Mutating a minibinder for dihydrofolate reductase

The target is dihydrofolate reductase from Candidatus Legionella polyplacis.

Target sequence: MIAVVDKRGALGKNNSLLCYLPDDLKIFKRVTMGLPVIMGRNTFISIGEKPLVGRLNLVLSNRNFNFYKSKYEKNNVKILSSLEDTLNVVKDYKESVVIGGAMVYRKFFPFVSKIYLTVIHNIFKADVYFPKFNINNWKISRKILKLKDDFNPFDFTFYCYVKR

Starting minibinder: DIDAVLDAILSRVARALRRVVRRKLGKPPRPEMVLEHQEGGIWSVTVNFYDGDKVVESFSFRVRVSDDTVELEPPPELAEILR

Computed backbone of the complex, before any changes:
């Protein structure tokens, strides 16, 4: 799974991202390109209801499932109603990535072996948080430190956690 | 916290290297520090400097991290810069 959080694990406020980090978006693209991506309906809305290019987009929707399926389903977008259906689709792939939001992170957490976590070096007001996890069960295999610049308003660290 | 010490050391290294690259390039480059775990406490560190989407300079070295120490193994060209 892949997420962006602040120092306290905050994901956002009122279904909004914490801030715009173009260098983190480049990392996100590099990690996810060519892989199935798993997201909730609210995350799909937050990316503009347009599929991420070059990736199979798996959108979980319980409410209005038939409406979402008829409106958005195409070659690179599949609308799914359950965790089990999603696991059945991704089992044919070597790797897939959960991209949010908070409820989808919670549901898929027992099945993940890698966590890609960007930690923004700041604390924001937020009402949604990434699931707590015991870091002692995880090993850091990769770490990228990016310093702020004219386009990235905060320092951030990208971590790759691998299950021990 | 040894992770905080490591980050502070690497941030100092990146800022020092940025000054050298800035003189050569004539404009402020964007630094990126990539750490990849090798074995035990050994990390491979790459410091990349971007102009737009293109890497224009890159520096590689190793860091040994133990419970209470961080040891930097810089290549010779970095020794003066890290003063």
């Amino acid at each position: 799974m892949i997420a962006v959080v602040d120092k306290r694990g905050a994901l956002g406020k009122n279904n909004s991202l914490l801030c715009y980090l173009p260098d983190d978006l480049k990392i996100f693209k590099r990690v996810t390109m060519g892989l199935p991506v798993i997201m909730g309906r609210n995350t799909f809305i937050s990316i503009g209801e347009k599929p991420l290019v070059g990736r199979l987009n798996l959108v979980l929707s319980n409410r209005n499932f038939n409406f979402y399926k008829s409106k958005y389903e195409k070659n690179n977008v599949k609308i799914l109603s359950s965790l089990e259906d999603t696991l059945n689709v991704v089992k044919d792939y070597k790797e897939s990535v959960v991209i949010g939001g908070a409820m989808v992170y919670r549901k898929f957490f027992p099945f993940v072996s890698k966590i890609y976590l960007t930690v923004i070096h700041n604390i924001f007001k937020a009402d949604v948080y990434f699931p707590k996890f015991n870091i002692n069960n995880w090993k850091i295999s990769r770490k990228i430190l990016k310093l702020k610049d004219d386009f990235n308003p905060f320092d951030f660290t990208f971590y790759c956690y691998v299950k021990r | 916290d040894i992770d905080a010490v490591l980050d502070a050391i690497l941030s100092r290294v990146a800022r020092a290297l940025r000054r050298v690259v800035r003189r050569k390039l004539g404009k402020p480059p964007r630094p990126e520090m990539v750490l990849e775990h090798q074995e035990g406490g050994i990390w491979s560190v790459t410091v990349n400097f971007y102009d737009g989407d293109k890497v224009v300079e890159s520096f590689s070295f190793r860091v040994r991290v133990s419970d209470d120490t961080v040891e930097l193994e810089p290549p010779p060209e970095l020794a003066e810069i890290l003063r």

Every structure here, and every gain, loss or tie in binding, is a computational estimate and not a measurement.

In the binder's first strand, L35 lies against the target's K143 and shares a backbone hydrogen bond with it, while E36 forms a salt bridge with the target's R142. Would you expect L35->E + E36->H to loosen the binder's hold? Prediction: yes, it loosens greatly. No reliable bound structure emerges. Giving up an acid beside R142 and charging a nonpolar position could both contribute. The starting design remains the current lead.

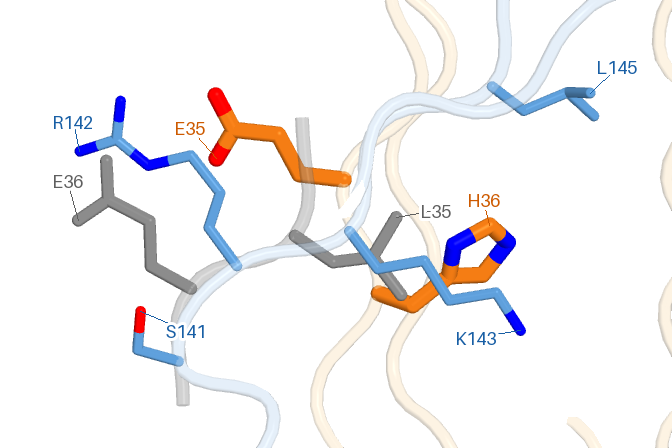
L35->E + E36->H near the target's S141, R142, K143 and L145, with old side chains gray, new ones orange and target residues blue, as in all the close-ups. In every panel, a dashed line is a polar contact in that particular model; the text goes by what most predictions agree on, which may be fewer bonds.

On the same strand, E32 rests against the target's I144 and K146, pairing with the lysine's charge, and L35 meets K143. Does E32->L + L35->V make the binder less effective in the model? Prediction: yes, less effective. The binding arrangement is again uncertain. Leucine cannot form the salt bridge, a plausible cost, although valine may share the blame. Neither is kept.

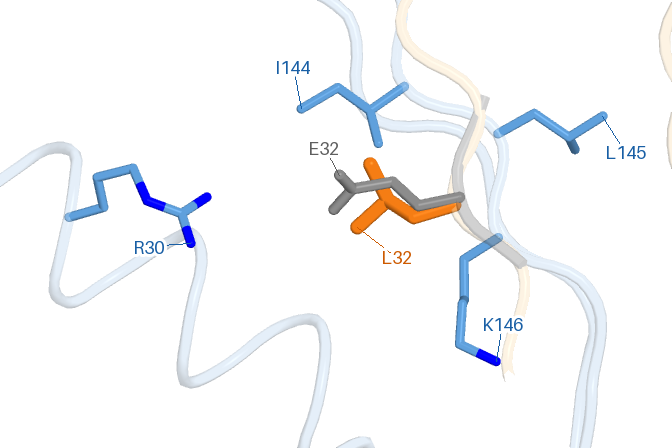
E32->L with the target's R30, I144, L145 and K146.

L6, in the binder's first helix, only grazes the target's K143. Before L6->M goes on an order sheet, is it expected to hurt binding? Prediction: no, it is essentially neutral. Methionine makes fuller contact with K143, but that apparently adds little, so L6 stays.

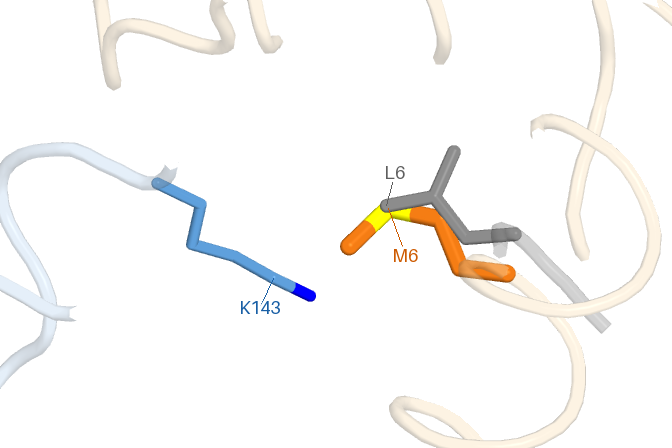
L6->M beside the target's K143.

The binder's strand residue V34 touches the target's I144, and its loop residue D53 forms a salt bridge with the target's K26. After V34->W + D53->Q, does the modelled binder bind more or less avidly? Prediction: much less avidly, it seems. The complex cannot be placed with confidence. Tryptophan may be too large for the site, and glutamine gives up a charge pair. Both are dropped.

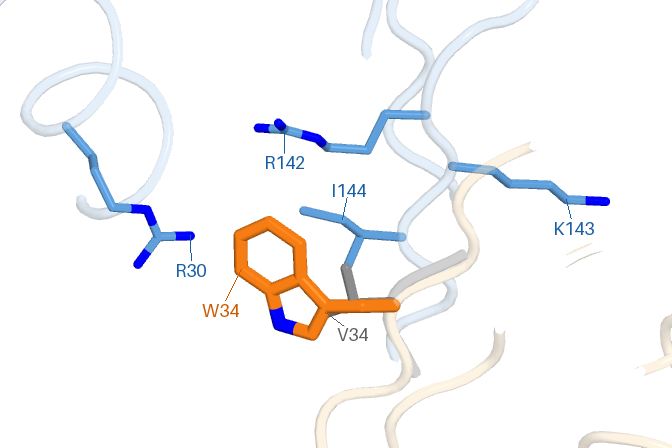
V34->W with the target's R30, R142, K143 and I144.

L35 meets the target's K143 through both side chain and backbone. Is the L35->A variant a weaker or stronger predicted partner? Prediction: much stronger, it appears. Alanine keeps the backbone hydrogen bond and sheds the side-chain contact. The binder's helix also gains contacts: D7 hydrogen-bonds to the target's Y159, and R15 and R18 reach the target's L147. Removing bulk probably lets the helix settle closer. This becomes the current lead.

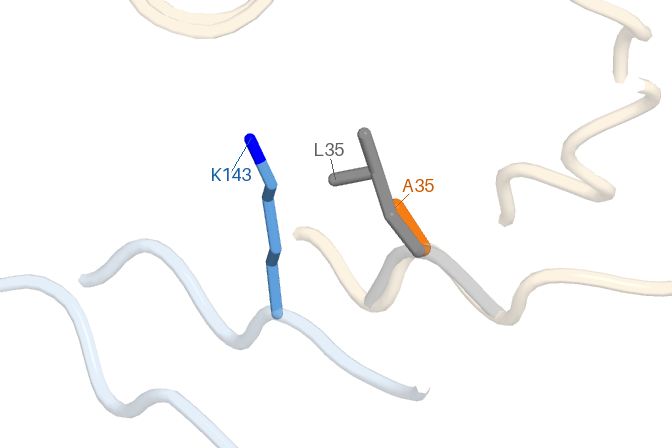
L35->A beside the target's K143.

The binder's helix residue S11 just brushes the target's L145, while E36 lies against R142 and pairs with its charge. Would you expect S11->Y + E36->D to loosen the hold? Prediction: no, the hold is about unchanged. Tyrosine contacts the target's L145, L147 and D155, hydrogen-bonding to D155, and the shorter acid still reaches R142. However, the binder's R15 loses its salt bridge with D155, so gains and losses may cancel. The current lead stands.

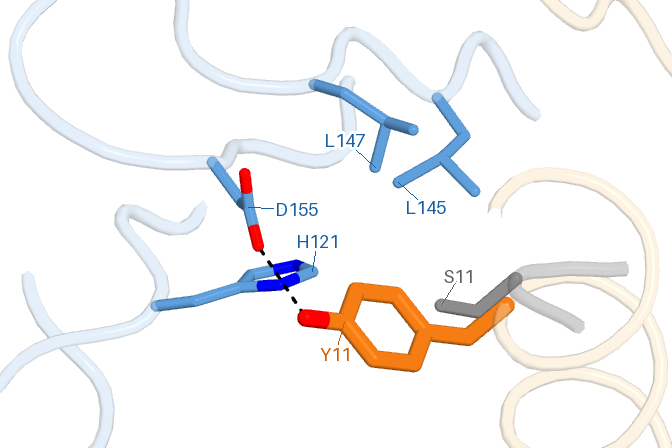
S11->Y with the target's H121, L145, L147 and D155.

The binder's D7 lies against the target's K143, forms a salt bridge with it and hydrogen-bonds to Y159. E32 meets the target's I144 and K146. Does D7->Q + E32->N make the modelled binder less effective? Prediction: yes, less effective. The binder docks differently, with Q7 hydrogen-bonding to the target's H121 and D155, and N32 to its D23. The two acids may have helped set the original orientation by pairing with lysines. Both acids stay.

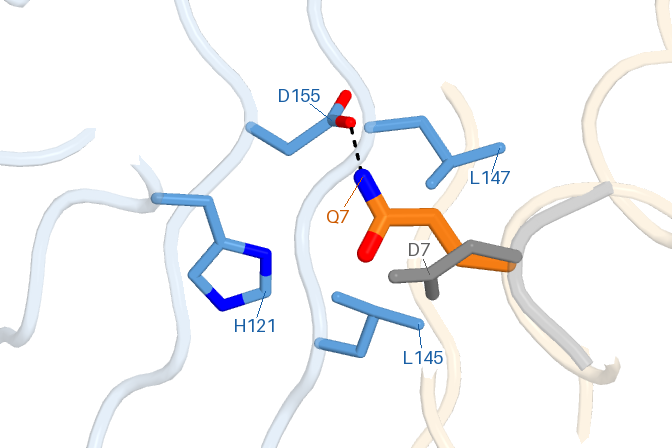
D7->Q with the target's H121, L145, L147 and D155, the old binder laid onto the new pose.

In the current lead's helix, D3 forms a salt bridge with the target's K143, which L6 skims. Should we expect D3->R + L6->V to hurt binding? Prediction: yes, binding suffers badly. Arginine contacts the target's I135 instead, and valine remains marginal. A positive charge near K143 is a likely liability, though the mutations are not separated. Neither is adopted.

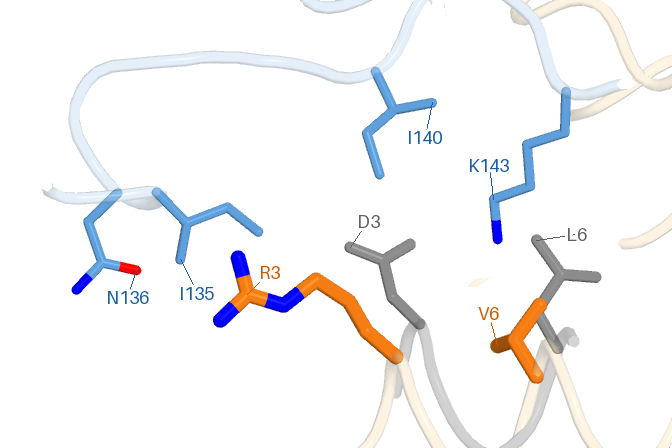
D3->R + L6->V with the target's I135, N136, I140 and K143.

The binder's helix residue A14 scarcely reaches the target's L145 and L147, and E36 pairs with R142. After A14->L + E36->D, is the modelled binding more or less avid? Prediction: more avid, it seems. Leucine nestles against both target leucines, and aspartate keeps the salt bridge. The binder's R30 also no longer sits close to the like-charged target K146. Better burial of nonpolar surface is a reasonable explanation, but neither mutation is tested alone. Both enter the current lead.

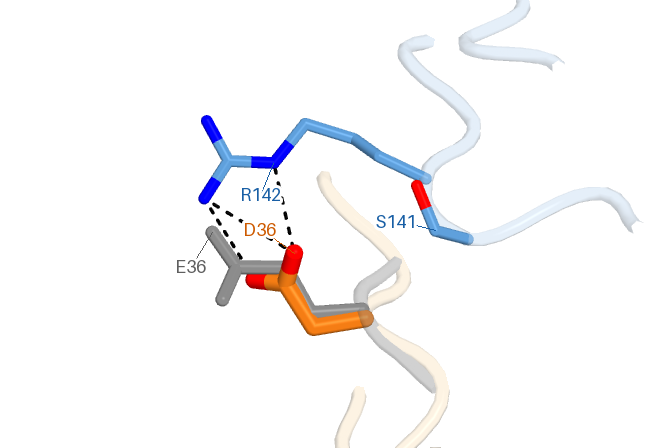
E36->D with the target's S141 and R142.

The binder's D7 engages the target's K143 and Y159, while R18, farther along the helix, leans on L147. Is the D7->A + R18->A variant a weaker or stronger predicted partner? Prediction: far weaker, it appears. Neither alanine keeps a steady contact, and the binder's R15 loses its salt bridge with the target's D155. A salt bridge from binder D53 to target K26 does not make up for this. The helix seems to lose its moorings, and the design is set aside.

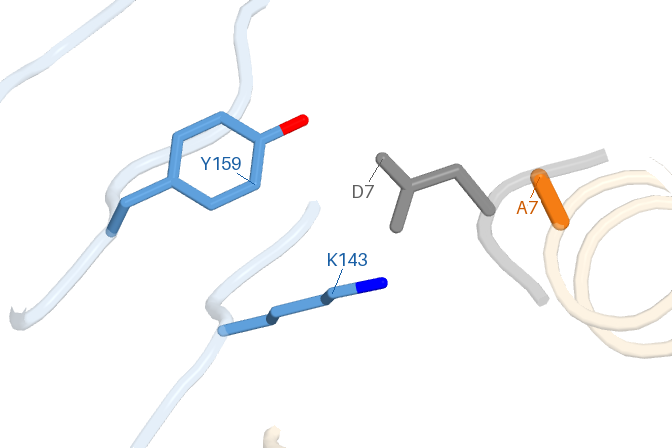
D7->A with the target's K143 and Y159.

The binder's L14 covers the target's L145 and L147, and R18 also touches L147. Would you expect L14->K + R18->Y to loosen the hold? Prediction: yes, it loosens. Lysine only grazes L147, and tyrosine finds no lasting partner. The binder's D3 gains contacts with the target's I140 and K143, but links from D7 to Y159, R15 to D155 and V34 to R142 disappear. A charged side chain probably suits the leucine patch poorly. The current lead is unchanged.

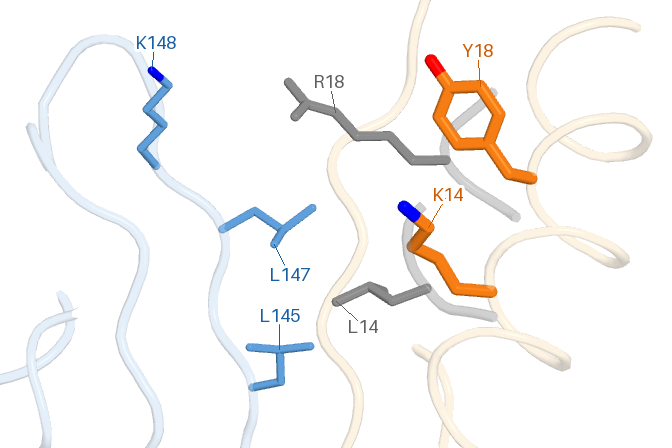
L14->K + R18->Y with the target's L145, L147 and K148.

The binder's strand residues M33 and H37 touch the target's L145 and S141 respectively, each with a backbone hydrogen bond. Does M33->W + H37->V make the modelled binder less effective? Prediction: yes, much less effective. The backbone bonds survive, and tryptophan also reaches the target's K143. Yet the binder's helix suffers: D7 loses Y159, L14 loses L145 and R15 loses D155. The large ring may push the helix away, although valine's part is unknown. Neither is kept.

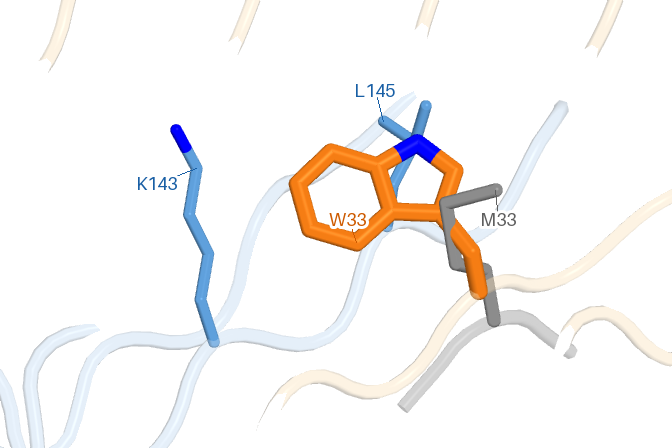
M33->W with the target's K143 and L145.

In the current lead, D3 only brushes the target's I140 and K143, while V34 sits against R142 and I144. Before ordering D3->N + V34->I, should we expect binding to suffer? Prediction: no, the pair is essentially neutral. Both new residues keep the old contacts, suggesting room for conservative changes here. The current lead stands.

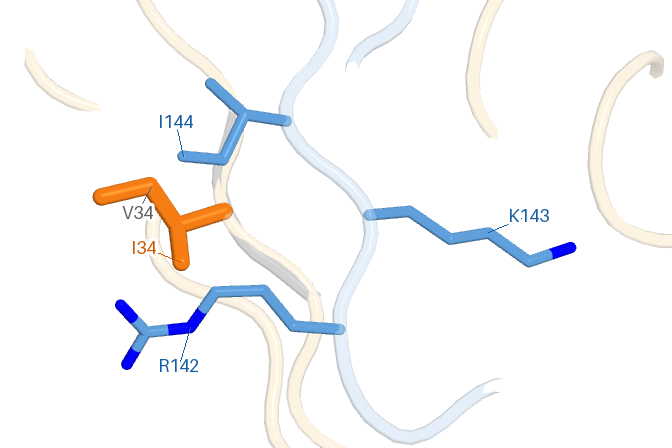
V34->I with the target's R142, K143 and I144.

The binder's strand residue P31 touches the target's L147, and A35 shares a backbone hydrogen bond with K143. After P31->Q + A35->K, is the modelled binding more or less avid? Prediction: far less avid, it seems. No dependable complex is found. Lysine restores bulk at position 35 and adds a positive charge beside K143, which may both be unwelcome, and losing proline could also matter. Both mutations are dropped.

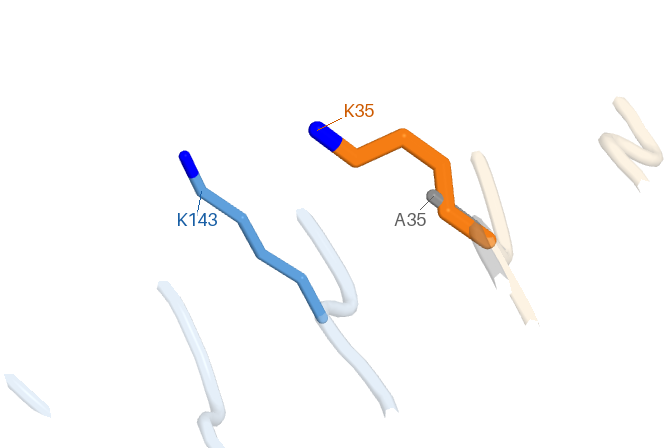
A35->K beside the target's K143.

The binder's E32 rests on the target's I144 and K146 and forms a salt bridge with the latter, as D36 does with R142. Is the E32->Y + D36->N variant a weaker or stronger predicted partner? Prediction: weaker, it appears. Tyrosine still touches I144 and K146, and asparagine hydrogen-bonds to R142, but both salt bridges are gone. New contacts from binder D3 to K143 and binder W43 to R142 fall short. This basic strand seems to prefer acids, which are retained.

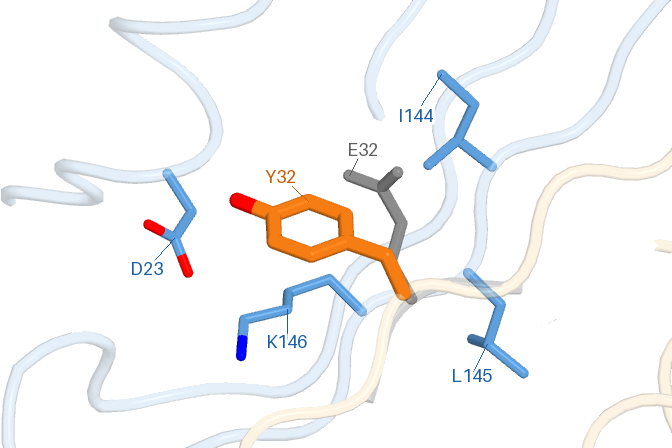
E32->Y with the target's D23, I144, L145 and K146.

On the binder's helix, D3 skims the target's I140 and K143, and S11 skims L145. Would you expect D3->N + S11->Y to loosen the hold? Prediction: no, it tightens. Asparagine stays peripheral, while tyrosine lies against the target's H121, L145 and L147 and hydrogen-bonds to T157 and the backbone of F156. The binder's L10 gains contact with L145, while P31 slips from L147. Both mutations appeared earlier in neutral pairs, so context seems to matter. Perhaps L14 now helps seat the ring, leaving D155 to the binder's R15. This becomes the current lead.

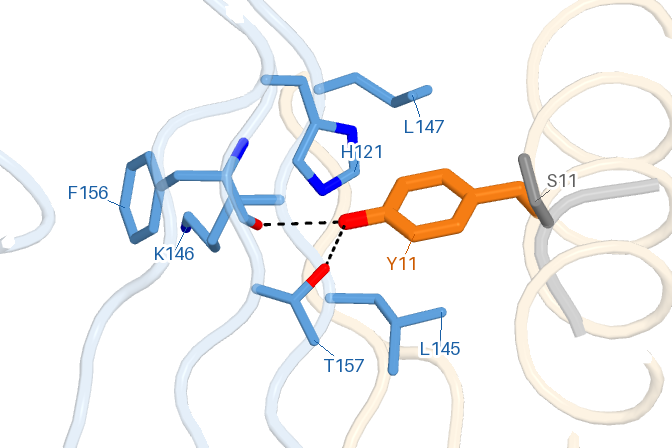
S11->Y with the target's H121, L145, K146, L147, F156 and T157.

The binder's P31 now only grazes the target's K146 and L147. Does P31->L make the modelled binder less effective? Prediction: yes, less effective. Leucine does contact L147, but the binder's L10 loses L145, and Y11 trades its hydrogen bonds with the target's F156 and T157 for one with D155. The local gain apparently disturbs a better arrangement nearby. Proline stays.

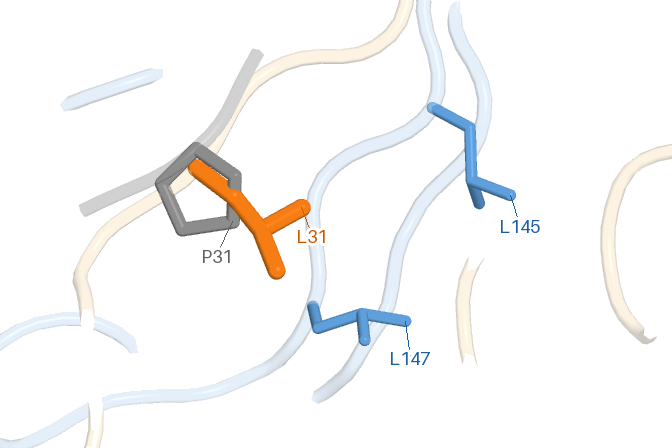
P31->L with the target's L145 and L147.

The binder's loop residue P29 has no lasting target contact, while H37 touches the target's S141 and pairs with its backbone. Is P29->L + H37->Y expected to hurt binding? Prediction: no, it is essentially neutral. Leucine stays clear of the target, and tyrosine reproduces histidine's contacts, probably because the backbone bond needs no particular side chain. Neither is carried forward.

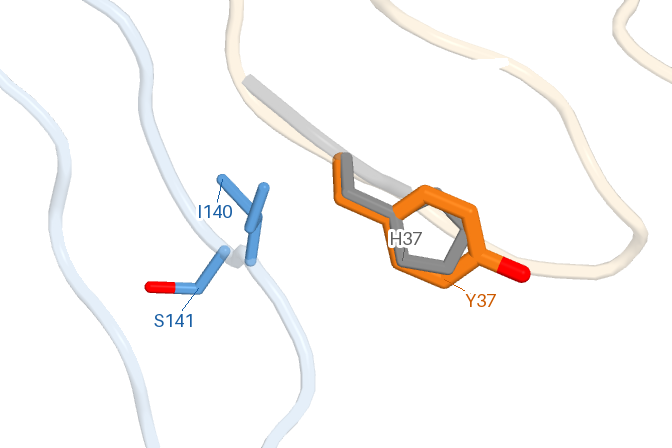
H37->Y with the target's I140 and S141.

The best design overall carries D3->N + S11->Y + A14->L + L35->A + E36->D. It is predicted to bind far better than the starting design, with a confidently modelled interface.

Final sequence: DINAVLDAILYRVLRALRRVVRRKLGKPPRPEMVADHQEGGIWSVTVNFYDGDKVVESFSFRVRVSDDTVELEPPPELAEILR

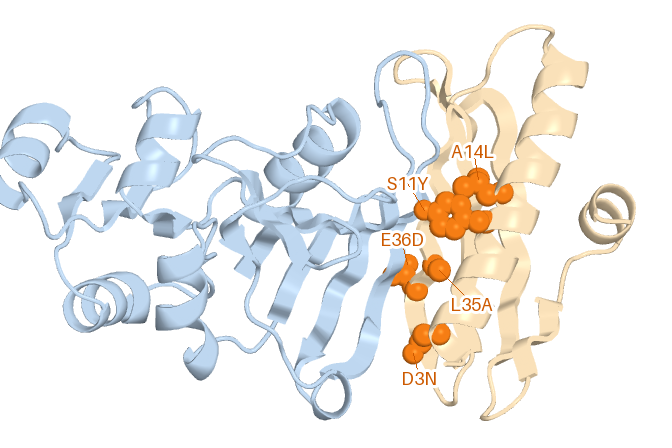
The whole final complex, with the target pale blue, the binder pale orange and side chains that differ from the start as orange spheres.

The predictions favor a binder that lays a strand alongside the target's, with binder positions 33, 35 and 37 hydrogen-bonding to the backbone of L145, K143 and S141. They favor small alanine at 35, methionine at 33, proline at 31 and a modest branched side chain at 34, with W43 from the next strand against the target's I140 and K143. They also favor acids facing the target's basic residues: D7 at K143, E32 at K146 and aspartate or glutamate at 36 for R142. The binder's R15 and R30 supply the reverse pairing, R15 with the target's D155 and R30 with D23 and D149.

On the binder's helix, the predictions favor covering the target's L145 and L147 with L10, Y11, L14 and the long side chains of R15 and R18, with the tyrosine also hydrogen-bonding to F156 and T157. They argue against neutralizing the acids at binder positions 7, 32 and 36, placing positive charge at 3, 14 or 35, and adding bulk at 31 or 35 or tryptophan at 33 or 34. Most of these warnings come from paired mutations, so the blame on any one residue remains an inference.